How a nanobody meets a DUF4258 domain: a guided walk through its interface

The target is a DUF4258 domain-containing protein from Micromonosporaceae, and the binder is a nanobody, a single antibody domain that reaches its target mainly through three loops, CDR1, CDR2 and CDR3. All structures and binding effects described here are computational predictions; none comes from an experiment.

Target sequence: MPYRWLQIAFGVIATRGIEPHEVIQVLSSGHRRIVPAHTPEGIPLRSIWGRTATGRALIVVVRPVEGFDSVIIGARELSATQGEEFEAWENGR

Starting binder sequence: EVQLVESGGGLVQAGESLRLSCAASGSISNALMVGWYRQPPGKQREGVAAIEIDGELKYAESVKGRFAISKANAKNTVYLQMNSLRPEDTAVYYCKVSRLLQSYWGQGTQVTVSS

Predicted structure:
Amino acid sequence: MPYRWLQIAFGVIATRGIEPHEVIQVLSSGHRRIVPAHTPEGIPLRSIWGRTATGRALIVVVRPVEGFDSVIIGARELSATQGEEFEAWENGR
Amino acid sequence: EVQLVESGGGLVQAGESLRLSCAASGSISNALMVGWYRQPPGKQREGVAAIEIDGELKYAESVKGRFAISKANAKNTVYLQMNSLRPEDTAVYYCKVSRLLQSYWGQGTQVTVSS
């Protein structure tokens, strides 16, 4: 509910072998890492690092909008280096 | 279905404080987000403060440093502490609980801040 899908995001994640329910699992996680980001034009974005129910580590990118809602614009797997960084962050709790 | 009941609104003088409470009829511990929204006279409803499922707090710029959102999961209650109130804070304040498939709104409580 606080997340809406940008229509083209479905195609983006499909080409990466990511299902919409996996994205929702990451967004619904109580233990996720928020990394600020921007478009090249300077529009604020949020990168949300988290795990699916099966333990798959993803980055979900959202664009904040009015009312504390966000639009899902894409998702991908963490790189090997980012995966190591995420594990270190998770274990440093 | 979750029912939400706000309380704690009223008429106060500028500079005073109020604490709003929102009692939920069901668990709020697994909500994706819980929050407070307000609708000033003649304006659109706007976000005031929110708590995301991971505990991250969000505030409107106009209330940062003056308002504090909290929740008590054991009591299924969301709070909004409003300090240093200003006439422009006058609005109907609504509690919202956002779950995966649907969101729930309270009926609202009026806050009026006089000069």

Residues are numbered sequentially along each chain shown, not by an antibody scheme.

In the modelled starting complex, CDR1 and CDR3 cover a largely greasy area. Binder Leu32 packs against target Pro2 and Ser28, Met33 against Pro2 and Phe68, Ser98 against Pro2, and Leu100 against Ile24. CDR2 lies over a more charged area. There Glu52 forms a salt bridge with target Arg32 and a hydrogen bond with Tyr3, Asp54 also pairs with Arg32, and Glu56 pairs with Arg46. Ile53 rests on Ser28 and Gly30, and Ala50 on Phe68. Lys58 touches Phe68 too, but its positive charge sits near that of Arg46. From the framework, the Tyr37 side chain hydrogen-bonds to the backbone of Gly67. This design is the first reference; each round changes the current reference, and a change is kept only if the prediction improves.

Round 1. What happens if CDR1 takes Leu32Ser and CDR3 takes Ser103Thr?
Result: Predicted affinity falls sharply, and the reference stays. Leu32 covers target Pro2 and Ser28, while Ser103 only grazes Met1. With both substitutions, the model no longer settles on a way of docking. Serine is small and polar, so the loss of greasy surface at 32 is a likely contributor, though the pair is not separated.

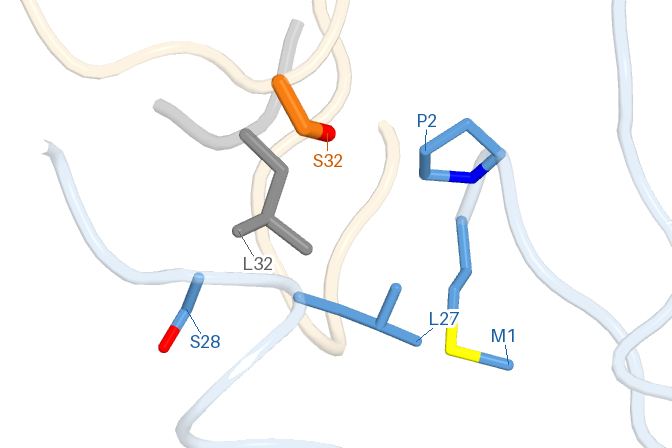
Close-up of Leu32Ser, with the old side chain in gray, the new one in orange and target residues Met1, Pro2, Leu27 and Ser28 in blue. These views use one predicted model apiece and draw its polar contacts as dashes; the description keeps to bonds found in a majority of the models.

Round 2. Can CDR3 accept Ser98Glu together with Leu100Asn?
Result: The variant comes out far behind in the prediction and is dropped. Ser98 sits on target Pro2 and Leu100 on Ile24, both nonpolar partners. The new side chains are charged and polar, which probably suits such neighbors poorly. No dependable docked arrangement emerges, so the separate effects stay unknown.

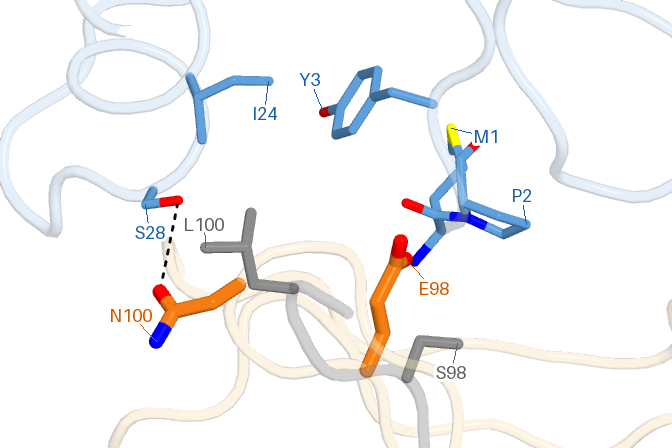
Close-up of Ser98Glu and Leu100Asn, with target residues Met1, Pro2, Tyr3, Ile24 and Ser28.

Round 3. Does an aromatic ring help CDR1, if Leu32Phe is paired with Ile53Val in CDR2?
Result: Computed binding goes down by a wide margin, and neither substitution is kept. Leu32 packs on target Pro2 and Ser28, and Ile53 on Ser28 and Gly30, so the two positions share a neighbor. The placement of the complex becomes uncertain. The bulky ring may fit badly, but this round alone cannot say which change does the harm.

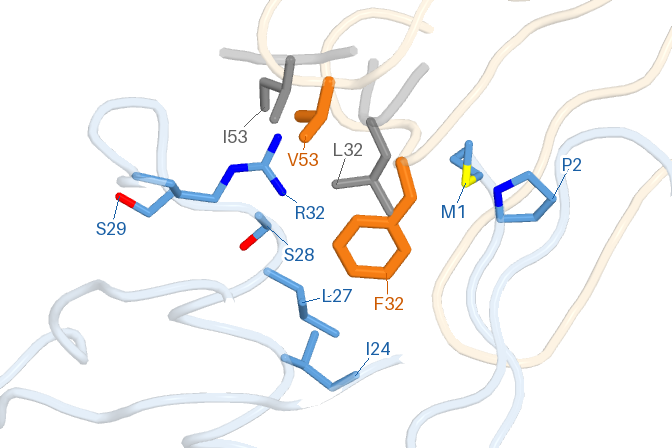
Close-up of Leu32Phe and Ile53Val, with target residues including Met1, Pro2, Leu27, Ser28 and Arg32.

Round 4. What if CDR2 takes Asp54Ser while CDR3 takes Ser98Phe?
Result: The modelled interface deteriorates badly, and the reference is unchanged. Asp54 offers a negative charge to target Arg32 and also packs on Gly30; serine has no charge to offer. At 98, a small residue beside Pro2 becomes a large ring. Either could contribute to the loss of a trustworthy pose.

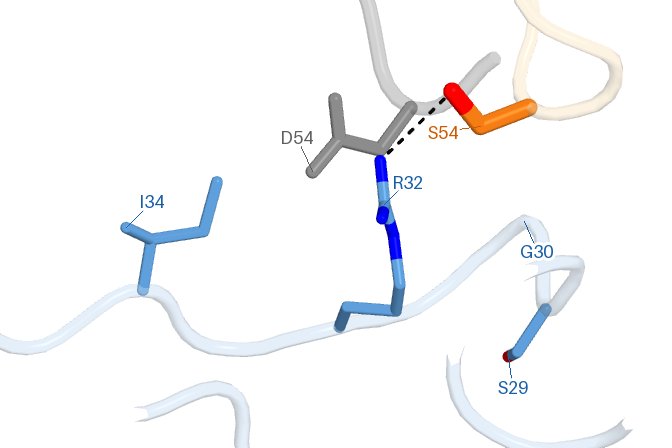
Close-up of Asp54Ser, with target residues Ser29, Gly30, Arg32 and Ile34.

Round 5. Is charge alone enough at position 54, if Asp54Glu is tried alongside Leu32Tyr?
Result: The pair is predicted to bind much more weakly and is set aside. Glutamate keeps the negative charge that faces target Arg32 but is longer than aspartate, while tyrosine brings a ring and a hydroxyl to the spot near Pro2 and Ser28. Again the model finds no stable answer for the docking. Size is a plausible problem at both positions, without proof for either.

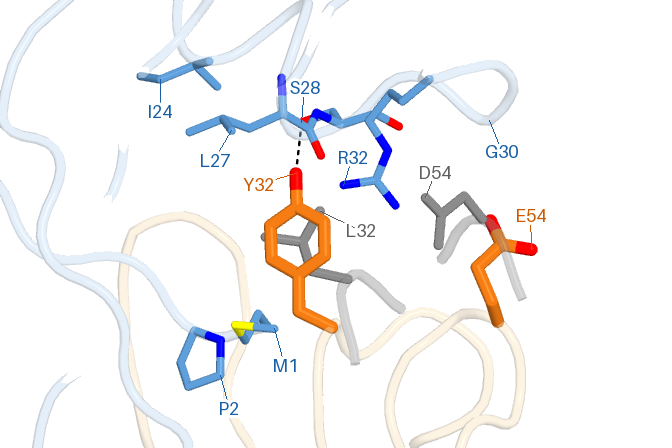
Close-up of Leu32Tyr and Asp54Glu, with target residues including Met1, Pro2, Ser28, Gly30 and Arg32.

Round 6. What does Leu32Met do when combined with Ile53Val?
Result: Predicted affinity rises, and both substitutions become part of the reference. Met32 now packs on target Met1, Pro2, Tyr3, Leu27 and Ser28, a wider footprint than leucine had. Val53 keeps its contact with Ser28 but gives up Gly30. Round 3 carried the same valine with phenylalanine at 32, so the comparison points to methionine as the better partner there, perhaps because it is greasy without a bulky ring.

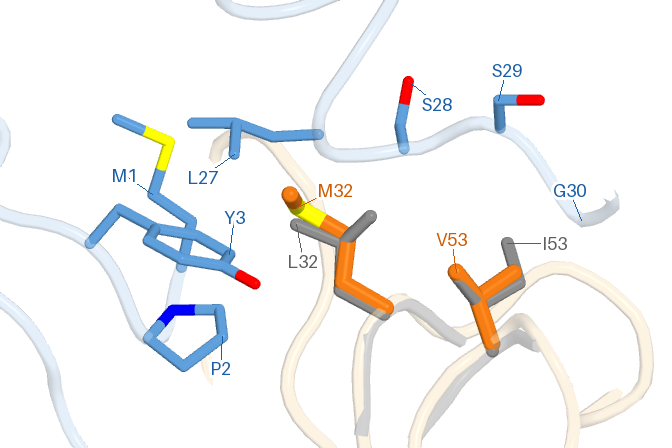
Close-up of Leu32Met and Ile53Val, with target residues including Met1, Pro2, Tyr3, Leu27 and Ser28.

Round 7. Can the charge at 52 be reversed with Glu52Arg, while Leu100Trp enlarges CDR3?
Result: This one lands far behind in the prediction, and the reference holds. Glu52 pairs with target Arg32; an arginine there would set positive against positive, a likely source of repulsion. Leu100, which packs on Ile24, also becomes much larger. The complex loses its well-defined pose, and the two effects remain tangled.

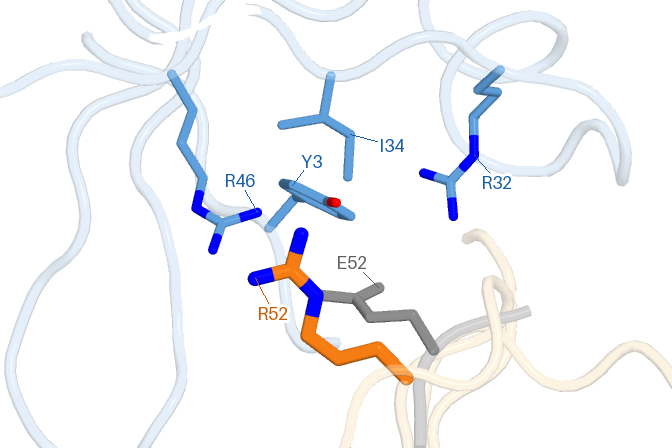
Close-up of Glu52Arg, with target residues Tyr3, Arg32, Ile34 and Arg46.

Round 8. Do the modest changes Ser98Thr and Arg99Lys improve CDR3?
Result: Computed binding goes down, less drastically than in the failures so far, and the pair is not adopted. Thr98 gains packing on target Met1 and Pro2. However, the backbone-to-backbone hydrogen bond between Arg99 and Met1 disappears, leaving Lys99 with only a light touch, and Met32 loses its packing on Leu27. The added contact at 98 apparently does not make up for these losses.

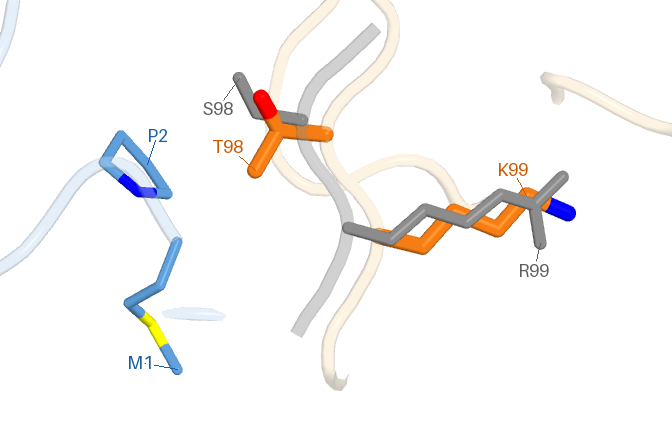
Close-up of Ser98Thr and Arg99Lys, with target residues Met1 and Pro2.

Round 9. What if Lys58Val removes a charge from CDR2 while Leu100Met alters CDR3?
Result: The modelled interface deteriorates strongly, and both are rejected. Lys58 packs on target Phe68 but lies near the like-charged Arg46, so losing the lysine might seem helpful. Leu100 packs on Ile24. The prediction offers no reliable pose from which to judge either replacement, and the contacts do not explain the drop.

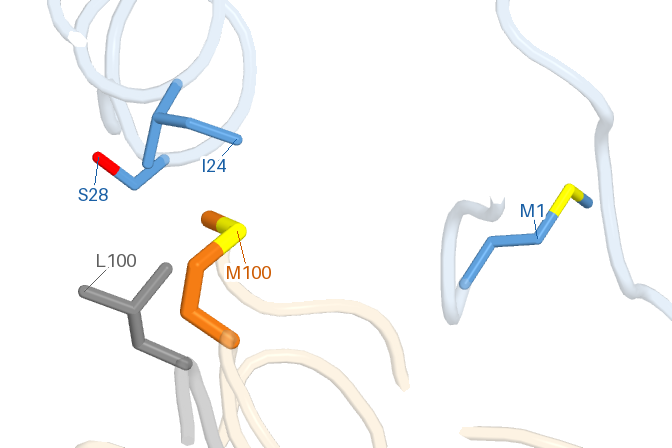
Close-up of Leu100Met, with target residues Met1, Ile24 and Ser28.

Round 10. Can Ala50Met fill more space in CDR2 while Leu100Arg adds charge to CDR3?
Result: The variant is predicted to bind far more weakly, so the reference stays. Met50 still packs on target Phe68, but Arg100 has no lasting contact where leucine met Ile24. Ser103 gains a hydrogen bond to the Met1 backbone, yet Met33 loses Phe68 and Tyr37 loses its hydrogen bond to Gly67. A charged side chain is probably a poor substitute beside isoleucine.

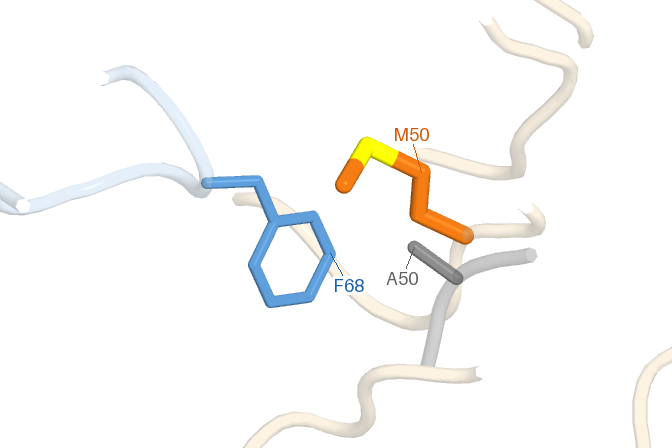
Close-up of Ala50Met, with target residue Phe68.

Round 11. How does CDR2 fare with Glu52Lys and Asp54Gln together?
Result: Predicted affinity drops heavily, and neither change is carried forward. Both original side chains form salt bridges with target Arg32. Lysine brings a positive charge instead, and glutamine is neutral, so the site loses its charge match. That likely helps explain why no convincing docked arrangement remains.

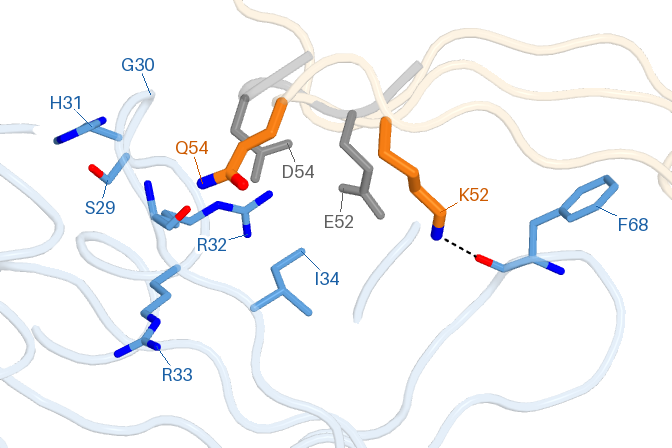
Close-up of Glu52Lys and Asp54Gln, with target residues including Gly30, Arg32, Ile34 and Phe68.

Round 12. What is the effect of Tyr59Thr with Ser103Thr?
Result: The prediction is essentially level, so the reference is left as it is. Position 59 only brushes target Phe68, and position 103 only brushes Met1, both before and after. Changing residues at the fringe of the contact seems to matter little here.

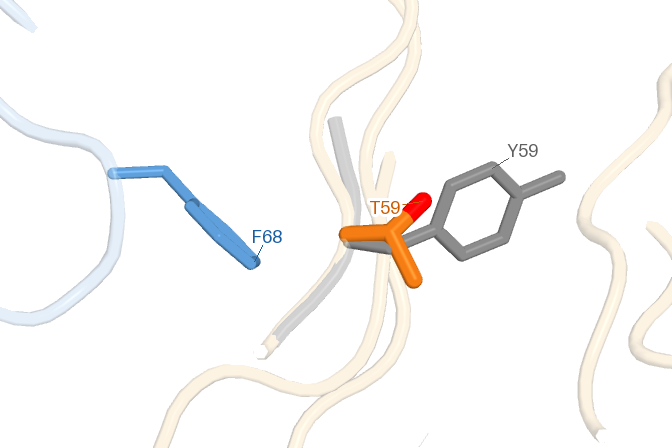
Close-up of Tyr59Thr, with target residue Phe68.

Round 13. Can Met33Gln in CDR1 work with Lys58Met in CDR2?
Result: The pair comes out ahead in the prediction and joins the reference. Gln33 still packs on target Pro2, and its side chain now hydrogen-bonds to the Phe68 backbone. Met58 keeps the packing on Phe68 without lysine's positive charge near Arg46. Both changes make chemical sense, but their shares of the gain are unknown.

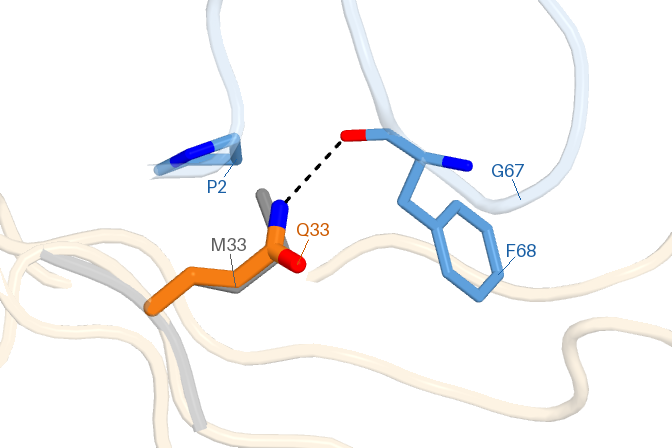
Close-up of Met33Gln, with target residues Pro2, Gly67 and Phe68.

Round 14. Does a larger greasy residue pay off at 50, with Ala50Ile and Ser103Thr?
Result: Computed binding barely moves, and the reference is retained. Ile50 packs on target Phe68 as alanine does, and Thr103 still just grazes Met1. Glu52 loses its hydrogen bond to Tyr3. Extra bulk at 50 brings no clear advantage in this pairing.

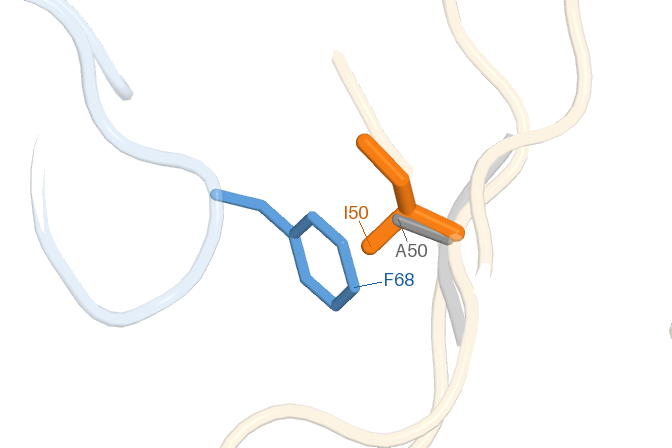
Close-up of Ala50Ile, with target residue Phe68.

Round 15. What follows from Tyr59Asp and Arg99Trp?
Result: The modelled interface is much worse, and the substitutions are discarded. Asp59 still only skims target Phe68. Trp99 lightly touches Met1 and Pro2, but the backbone hydrogen bond from residue 99 to Met1 is gone, as is Val53's packing on Ser29. Ser103 picks up a hydrogen bond to the Met1 backbone, which does not appear to compensate.

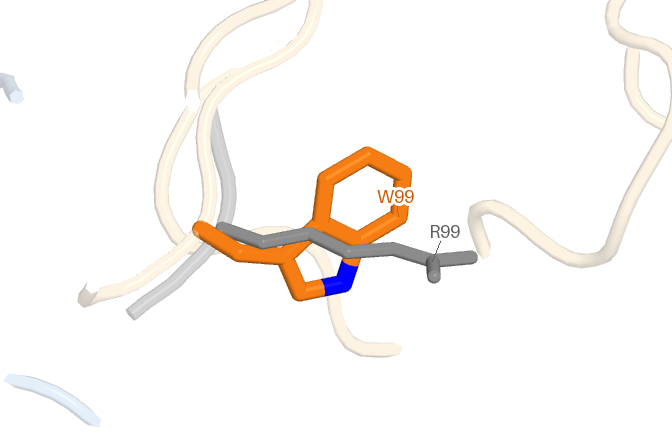
Close-up of Arg99Trp, where no target residue is close enough to be drawn.

Round 16. Can CDR2 give up a charge through Glu56Asn while Leu100Val trims CDR3?
Result: The design is predicted to bind more tightly, and both substitutions are kept. Glu56 loses its salt bridge with target Arg46, but Asn56 packs on Ile34 and Glu52 now reaches Arg46 as well as Arg32. Glu52 gives up its hydrogen bond to Tyr3. Val100 packs on Ile24, and Ser98 regains packing on Pro2. Glu52's takeover of the Arg46 pairing may soften the loss of Glu56, but the two substitutions are not tested apart.

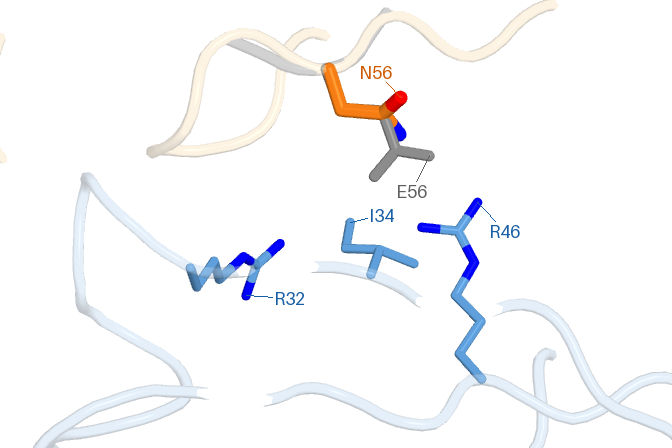
Close-up of Glu56Asn, with target residues Arg32, Ile34 and Arg46.

Round 17. What if Asp54Thr is joined by Met58Trp?
Result: Predicted affinity falls a long way, and the reference survives. Threonine cannot supply the charge with which Asp54 meets target Arg32, and tryptophan is far bulkier than the methionine packed on Phe68. The model cannot place this variant with confidence, so blame cannot be divided.

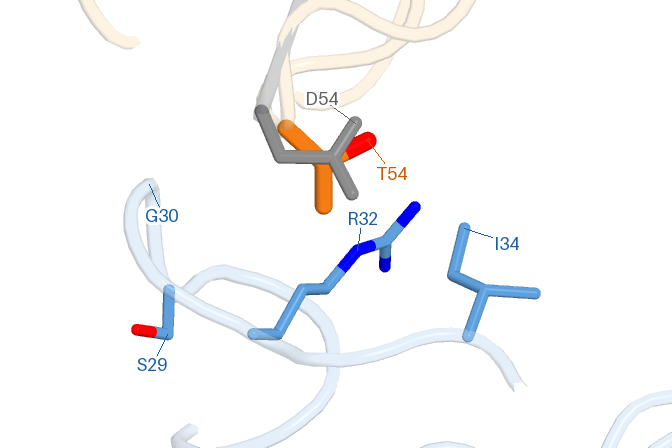
Close-up of Asp54Thr, laid onto the earlier design's pose, with target residues Ser29, Gly30, Arg32 and Ile34.

Round 18. Does Val53Gln suit CDR2 when Val100Ile is made in CDR3?
Result: The variant falls far behind in the prediction and is not kept. Gln53 merely brushes target Ser28, Ser29 and Gly30, where valine packs on both serines. Ile100 still packs on Ile24, Glu52 regains its hydrogen bond to Tyr3, and Ser98 loses Pro2. The weaker packing at 53 is a reasonable suspect, not an isolated cause.

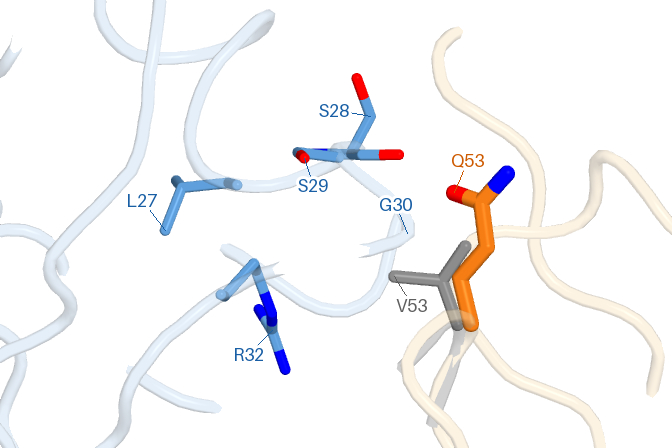
Close-up of Val53Gln, with target residues Leu27, Ser28, Ser29, Gly30 and Arg32.

Round 19. Can Val53Ile and Asp54Asn refine the tip of CDR2?
Result: Computed binding goes down steeply, and the reference remains in place. Ile53 packs on target Ser29 and Gly30 but no longer on Ser28. Asn54 only skims Gly30, Arg32 and Ile34, having lost its salt bridge. Glu52's pairing with Arg32, Met32's packing on Met1 and Asn56's packing on Ile34 also vanish. Losing the negative charge at 54 probably matters.

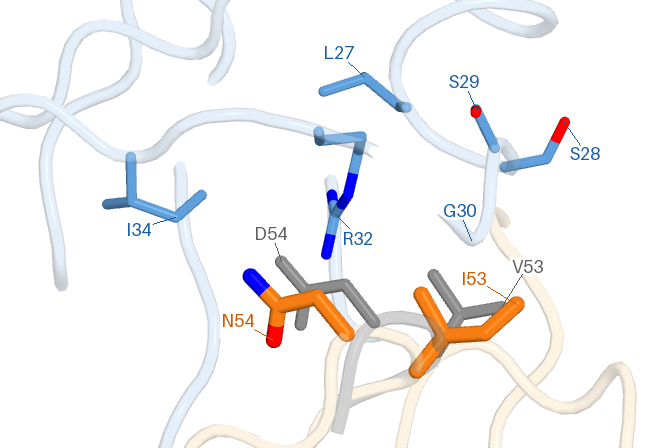
Close-up of Val53Ile and Asp54Asn, with target residues including Ser28, Ser29, Gly30, Arg32 and Ile34.

The best design overall is therefore the reference from round 16. It carries Leu32Met, Met33Gln, Ile53Val, Glu56Asn, Lys58Met and Leu100Val, and its predicted binding is far better than that of the start.

Final binder sequence: EVQLVESGGGLVQAGESLRLSCAASGSISNAMQVGWYRQPPGKQREGVAAIEVDGNLMYAESVKGRFAISKANAKNTVYLQMNSLRPEDTAVYYCKVSRVLQSYWGQGTQVTVSS

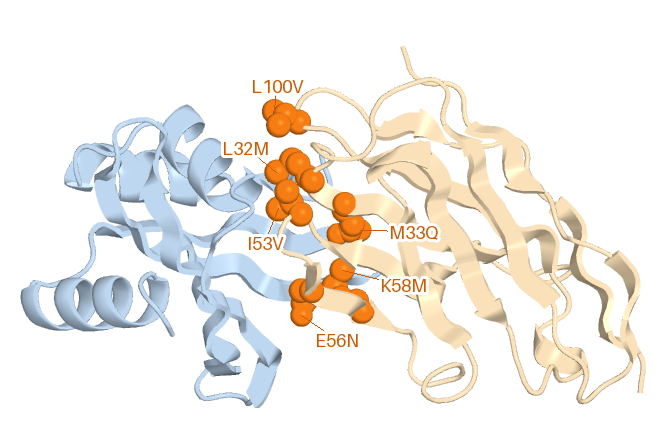
The whole final complex, with the target in pale blue, the binder in pale orange and the side chains that differ from the start as orange spheres.

What does this target want from a binder? The predictions favor a negative patch in CDR2 facing target Arg32 and Arg46. Glu52 and Asp54 carry it: both positively charged replacements at 52, and every replacement at 54, including the longer glutamate, fall far behind, though always alongside another change. At 56, a neutral asparagine is acceptable when Glu52 covers Arg46.

Around that patch, the predictions favor greasy side chains of moderate size. Position 32 does best with methionine, over target Met1, Pro2 and Leu27; serine and the aromatic rings tried there fare badly. Position 53 favors valine, and 58 favors methionine against Phe68. At 100, valine beside Ile24 belongs to the best design, while polar, charged and much larger replacements sit in failing pairs. Position 50 needs only a small greasy residue. Position 33 suits glutamine, which can pack and also hydrogen-bond to the target backbone.

Near Met1 and Pro2, the safest course is to keep Ser98 and Arg99, since every pair that alters them loses ground. Positions 59 and 103 offer little to gain: threonine at both leaves the prediction level. Above all, avoid positive charge facing the arginines, polar groups in place of greasy contacts, and oversized rings in CDR1. Because the substitutions come in pairs, most of these lessons are well-supported suspicions rather than isolated effects.